Editing a nanobody against phosphoribosyl-ATP pyrophosphatase

The target was phosphoribosyl-ATP pyrophosphatase from Eubacteriales.

Target sequence: MNQNNVIKDLYEIIEDRKINPGENSYTSYLFEKGLDKILKKVGEECSEVIIGSKNNNKNEIIYEISDLIYHILVLMVEQNIKLEDIEKELSKRREKTGNKKPERIGVDKNS

Starting nanobody, numbered sequentially: QVQLQESGGGLVQAGGSLRLSCAASGNILSIGWMGWYRQAPGKEREFVAAISRGGSTDYADSVKGRFTISRDNAKNTVYLQMNSLKPEDTAVYYCASLWGTYWGQGTQVTVSS

The predicted pose of the binder on its target:
């Protein structure tokens, strides 16, 4: 079992559901309905995270955050955004924080 | 592990109502999402409705406004209230986790015209 890669495993499952729509899963249904449906679900899950947090219920918060993560991954697959793209951006931000005194922030022509 | 058992199917006249139940056993917390699917004879299984643990819902266009999914976490049970039933709703209805990891055995719904 791949202990350190649950998010990556989930991303790959979601990707497979887009490639193999004959599976008729909920994930395949979201891709069939398209971007606007997926975006609506992301917004709804964000609202559920807010509600769960206001209710001060840890189990509810964990579930709603997990549901939000799932729909964000669906959005990423829909838009051809890889987990590596997110990791690269976050790693860049961590390096700037670790330096604590960035000399200069120039225009980044990302290639 | 999680086991799912549907109940509440049957024969009903068009325009009528049925309520399906899906009882879950085991660790329901390992299933954040529950859904209903259906399969008519000779057709592929299709998504009907889903509900998150927090109560957020989604419906296939063909059932929106007529079907209501709900969940009672204290009873480990998910429900599908089916109103204004039509002959095209005739199918075996399955309760499943959204990821398709756990499936029930199905319950027959037959809507006569």
């Amino acid at each position: 079992m791949n202990q350190n890669n649950v998010i990556k495993d989930l991303y790959e499952i979601i990707e497979d559901r887009k490639i193999n729509p004959g599976e008729n899963s909920y994930t395949s249904y979201l891709f069939e309905k398209g971007l606007d449906k997926i975006l609506k679900k992301v917004g709804e899950e964000c609202s559920e995270v807010i509600i769960g947090s206001k209710n001060n219920n840890k189990n509810e918060i964990i579930y709603e955050i997990s549901d939000l993560i799932y729909h964000i991954l669906v959005l990423m697959v829909e838009q051809n955004i890889k987990l590596e793209d997110i990791e690269k951006e976050l790693s860049k931000r961590r390096e700037k924080t670790g330096n604590k005194k960035p000399e200069r922030i120039g225009v980044d022509k990302n290639s | 592990q999680v086991q799912l058992q549907e109940s509440g199917g049957g024969l009903v006249q068009a325009g009528g109502s049925l309520r399906l139940s899906c009882a879950a056993s085991g660790n329901i917390l390992s299933i954040g999402w529950m859904g209903w699917y259906r399969q008519a004879p000779g057709k592929e299984r299709e998504f009907v409705a889903a509900i998150s643990r927090g109560g957020s819902t989604d419906y296939a266009d063909s059932v929106k406004g007529r079907f209501t999914i709900s969940r009672d976490n204290a009873k480990n049970t998910v429900y599908l209230q089916m109103n204004s039933l039509k002959p095209e709703d005739t199918a075996v209805y399955y309760c499943a986790s959204l990821w398709g990891t756990y499936w029930g055995q199905g319950t027959q719904v037959t809507v006569s015209s």

All structures and effects on binding were computed, and none was tested in the lab.

1. The first mutant combined S30I and I31S in CDR1 with D58S in CDR2. The starting binder had no reliable pose, so the old residues had no known partners. With these edits, it was predicted to grip the target about as tightly as before. It still found no settled position, and the edits were dropped.

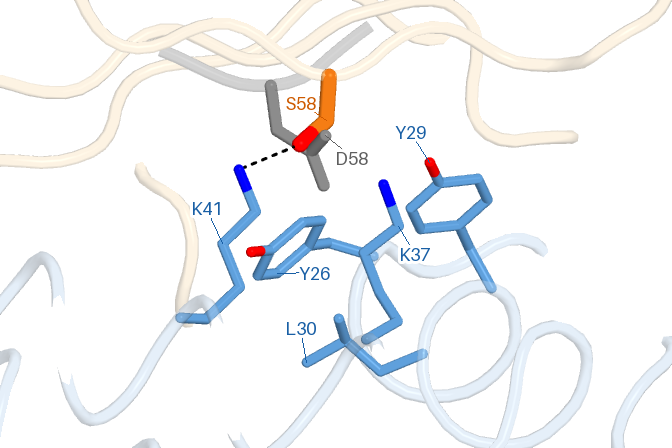
D58S near target Y26, K37 and K41, with the old side chain gray, the new one orange and target residues blue. These views use one predicted model apiece and draw its polar contacts as dashes; the description keeps to bonds found in a majority of the models.

2. G32S, R53Y and L98A changed each CDR of the same unplaced binder. They produced tighter predicted binding, and this mutant became the parent sequence. Y53 lay against target E60, Y63 and E64, S32 also met Y63, and A98 made no lasting contact. The tyrosine ring may have supplied a docking surface, though the edits were not tested separately.

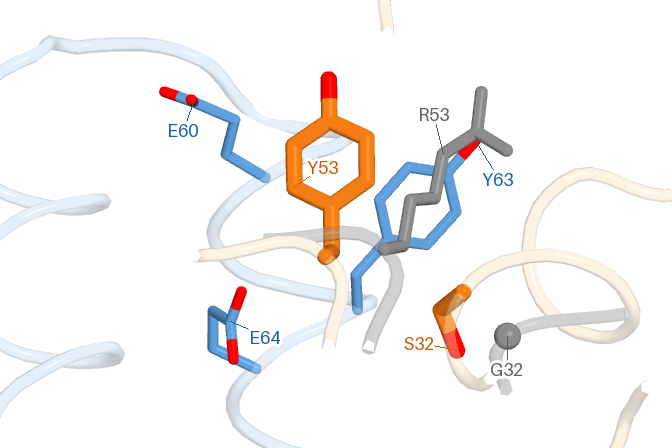
R53Y and G32S with target E60, Y63 and E64.

3. L29R, Y53A and S56L replaced a leucine grazing target S66, the new tyrosine, and a serine hydrogen-bonded to target K41 and E44. Following these edits, the target was predicted to be bound worse than by the parent sequence. The pose became uncertain, plausibly because both the ring and the serine hydroxyl were gone.

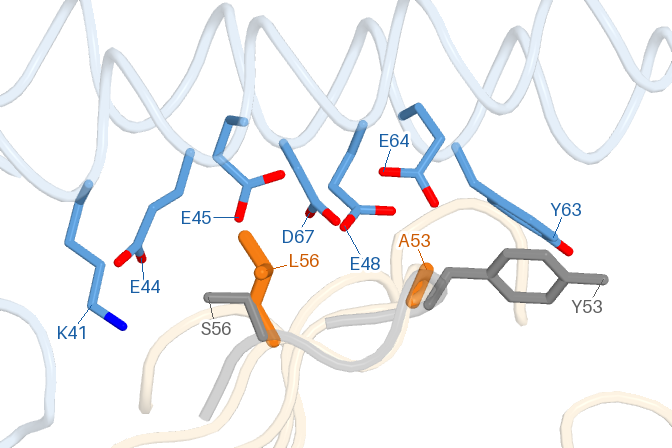
S56L and Y53A near target K41, E44, Y63 and E64.

4. Next came S52N, Y53F and W99V. S52 had brushed target E45, E64 and D67, Y53 had covered E60, Y63 and E64, and W99 in CDR3 had rested on L10, S66, D67 and Y70. The modeled grip loosened. N52 hydrogen-bonded to E45, but F53 kept only Y63, and V99 made just a backbone bond to target R17. The lost packing probably outweighed the new bonds.

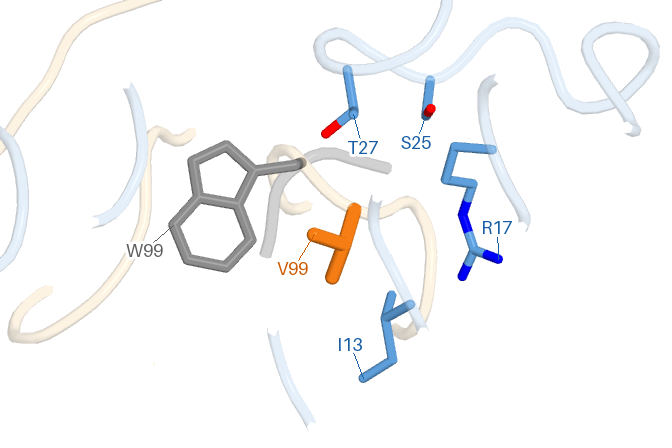
W99V near target I13 and R17, with the old binder laid onto the new pose.

5. A50T, S56N and D58S all fell in CDR2. A50 had touched target Y26, S56 had bonded to K41 and E44, and D58 had formed salt bridges with K37 and K41. The result was weaker predicted binding, with no dependable pose. Removing the charge opposite those lysines was one possible cause.

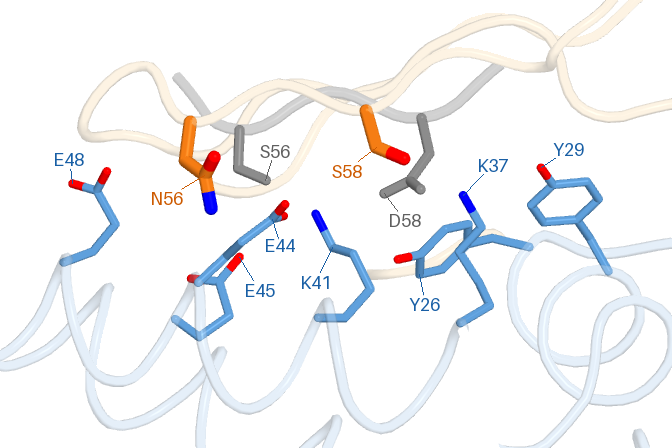
D58S and S56N near target K37, K41 and E44.

6. W33H shrank a CDR1 ring that leaned on target Y26. Afterward, the target was predicted to be bound about as well as by the parent sequence, which stayed in place. Histidine kept the Y26 contact, suggesting that tryptophan's extra bulk added little.

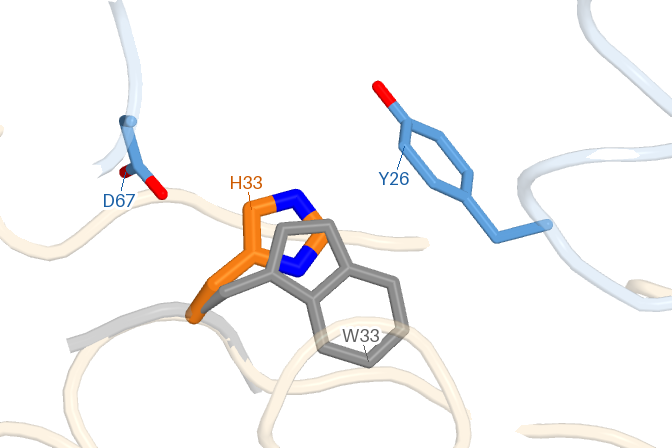
W33H beside target Y26 and D67.

7. Y53F, T57D and W99F altered the tyrosine on target Y63, a threonine skimming K41, and the tryptophan on L10 and Y70. Once they were made, the binder was expected to hold on more loosely. F53 lost target E64, F99 lost S66 and D67, and D57 remained peripheral. The trimmed aromatics seemed to cover less of the target.

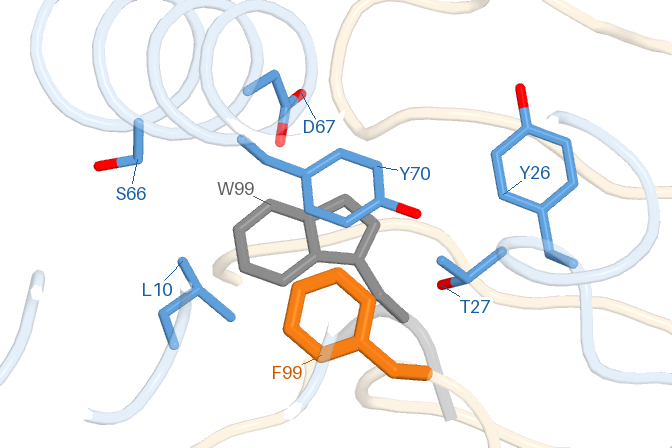
W99F with target L10, S66, D67 and Y70.

8. W33I put a branched aliphatic side chain in place of the tryptophan on target Y26. It produced tighter predicted binding and was carried forward. I33 touched target D67 and Y70 as well as Y26, while the backbone of binder Y53 gained a hydrogen bond to D67. Isoleucine's shape apparently let the loops seat better than either ring had.

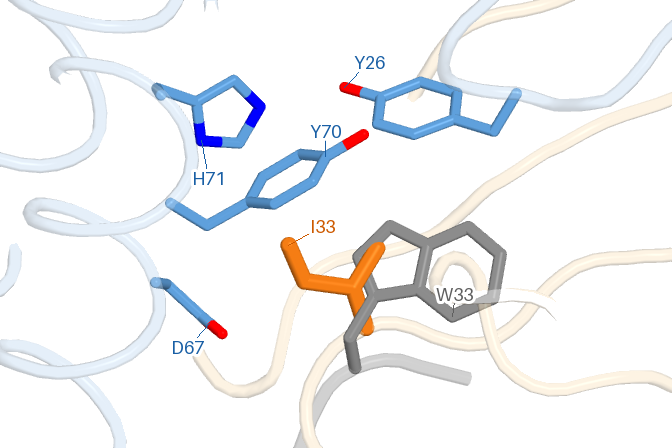
W33I among target Y26, D67, Y70 and H71.

9. S30I came with S32G and A98L, which restored starting residues. S30 had no steady partner, S32 had hydrogen-bonded to target D67, and A98 had touched Y26. The target was predicted to be bound far better, making this the new parent sequence. L98 packed against target Y70 and bonded to R17 through its backbone, W99 added I13 and I14, and binder I31 met Y63. I30 had no steady contact, and G32 only grazed D67. Better hydrophobic packing by CDR3 was a likely explanation, but no edit was isolated.

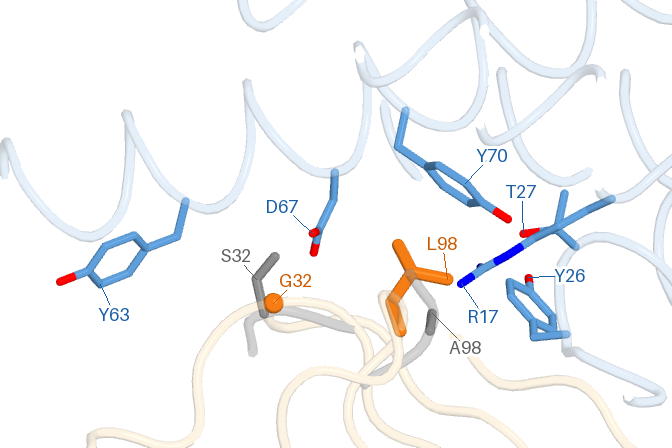
A98L and S32G near target R17, D67 and Y70.

10. I33G, S56N and T57W changed the isoleucine on target Y26, D67 and Y70, the serine now bonded to K41, E45 and E48, and the threonine near K41. The predicted grip was far looser. G33 offered only a backbone bond to D67, N56 lost the K41 and E45 bonds, and W57 found no stable partner. Stripping both packing and polar contacts probably explained the drop.

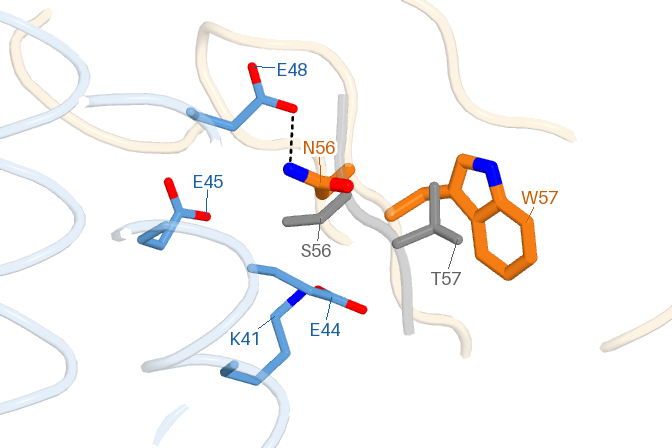
S56N and T57W near target K41, E44, E45 and E48.

11. D58L replaced the aspartate that paired with target K37 and K41 and hydrogen-bonded to Y26. This single edit produced far weaker predicted binding. Leucine packed against target Y26, Y29, L30 and K37, but the salt bridges and hydrogen bond vanished. Despite the similar size, a nonpolar group seemed a poor substitute for a carboxylate beside lysines.

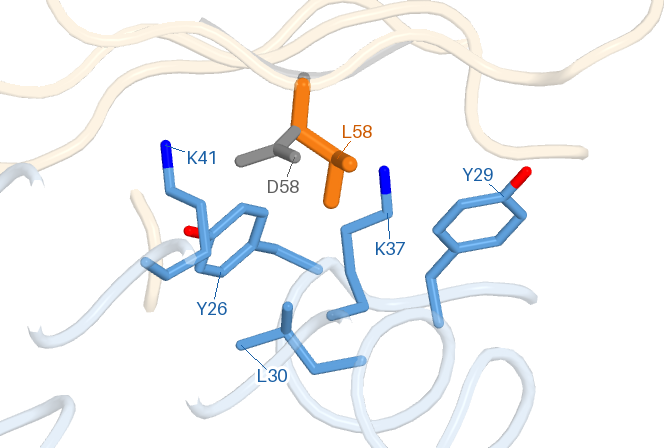
D58L among target Y26, Y29, K37 and K41.

12. S52K, L98G and W99Y changed a serine bonded to target E45 and E48, and the CDR3 pair that met R17 and Y70. Following these edits, the target was predicted to be bound far worse. K52 formed a salt bridge with E45 but sat near the like-charged target K41. G98 lost its contacts, and Y99 let go of I13, I14 and R17. Either the repulsion or the thinner packing could have been responsible.

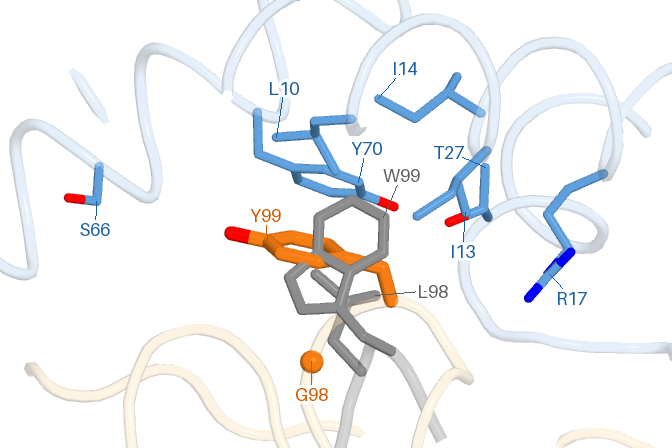
W99Y and L98G with target L10, I13, I14, R17 and Y70.

13. I33H, G54P and D58I replaced the isoleucine on target Y26, a glycine whose backbone bonded to E64, and the salt-bridging aspartate. The binder was expected to grip far more loosely, and no trustworthy pose emerged. Losing the aspartate may have been enough, judging by D58L, though proline could also have distorted CDR2.

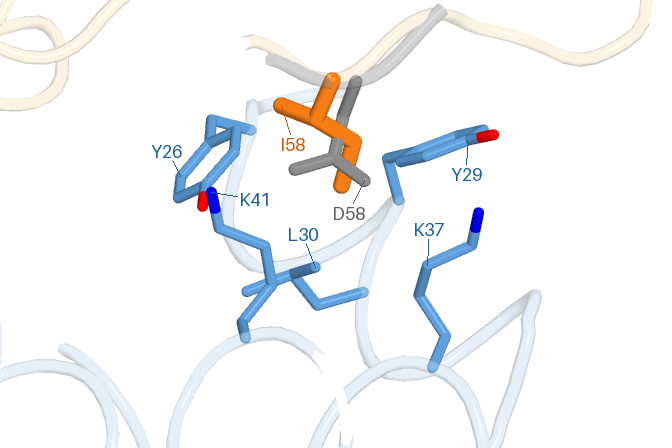
D58I near target Y26, Y29, K37 and K41.

14. S52H enlarged the serine that hydrogen-bonded to target E45 and E48. It produced far weaker predicted binding. Histidine kept E45 and touched target K41 but lost E48, while binder S56 lost its bond to E45 and Y53 its bond to D67. The ring probably crowded this polar cluster.

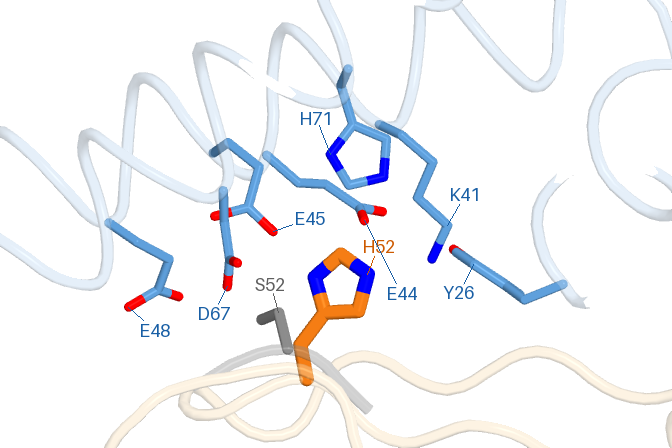
S52H among target K41, E45, E48 and D67.

15. Y53K, L98G and G100A changed the tyrosine spanning target E60, Y63 and E64, the leucine on Y70, and a glycine just reaching R17. Modeled binding was far worse than with the parent sequence. K53 touched only Y63 and formed no salt bridge with the glutamates. G98 merely brushed target Y26, and A100 still only grazed R17. Lost packing at 53 and 98 was the likely cost.

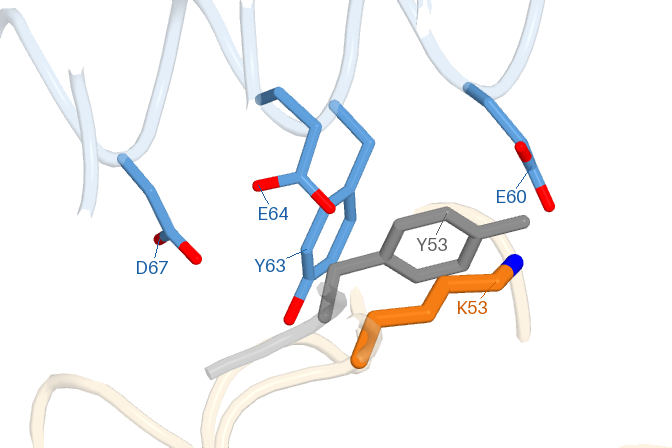
Y53K with target E60, Y63, E64 and D67.

16. G32D added an acid where glycine had lightly touched target D67. The binder was predicted to grip about as tightly as before, and the edit was not kept. D32 sat close to the like-charged D67, and the contacts did not explain why this was tolerated.

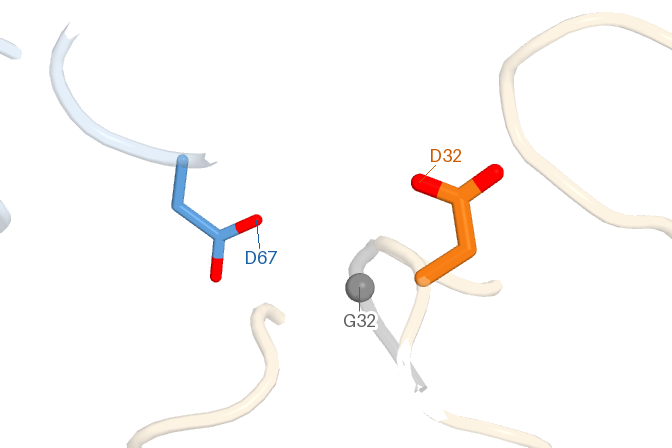
G32D beside target D67.

17. I31E put a charge on the CDR1 residue resting against target Y63. It left predicted binding essentially unaltered, so the parent sequence stood. Glutamate also packed on Y63, suggesting that this contact did not require a hydrophobic residue.

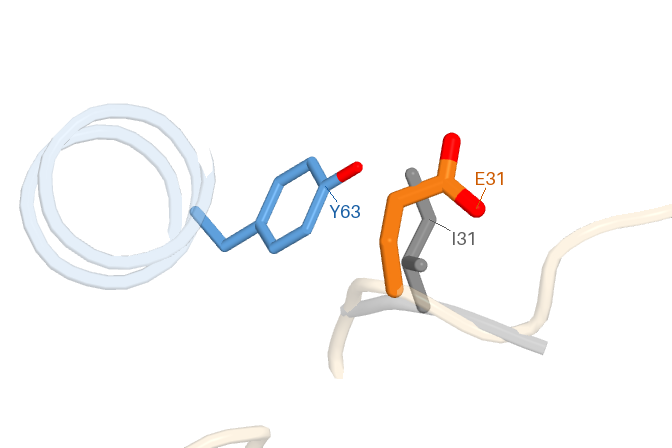
I31E beside target Y63.

The best design was mutant 9, predicted to bind far better than the start and with a confident pose. Its net edits were S30I, W33I and R53Y.

Final sequence: QVQLQESGGGLVQAGGSLRLSCAASGNILIIGIMGWYRQAPGKEREFVAAISYGGSTDYADSVKGRFTISRDNAKNTVYLQMNSLKPEDTAVYYCASLWGTYWGQGTQVTVSS

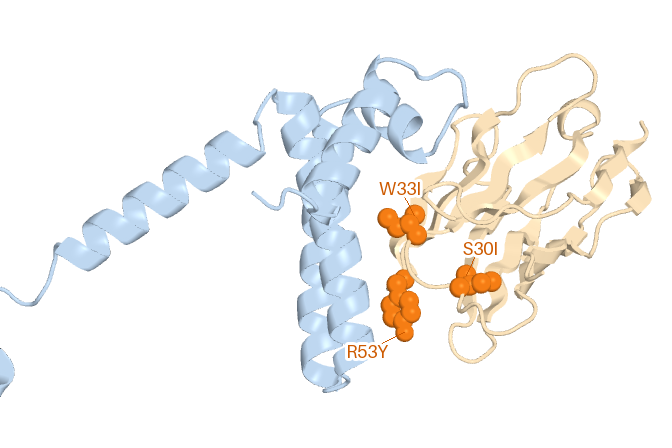
The final complex, with the target pale blue, the binder pale orange and side chains that differ from the start as orange spheres.

The predictions favored a binder that combined small polar residues with well-fitted packing. Single edits gave the clearest support to an aspartate at 58 facing target K37 and K41, a small serine at 52 facing E45 and E48, and isoleucine at 33 against Y26, D67 and Y70. Combined edits pointed to tyrosine at 53 on target Y63, serine at 56 among the charged residues, and L98 and W99 on the patch spanning L10, I13, I14 and Y70. Framework residues Y37, R45 and F47 also met the target between N24 and Y29, but were never varied.

Binder positions 31 and 32 tolerated acids without a predicted gain. The models argued against a hydrophobic residue at 58, a bulky one at 52 and, less conclusively, shrinking 53, 98 or 99.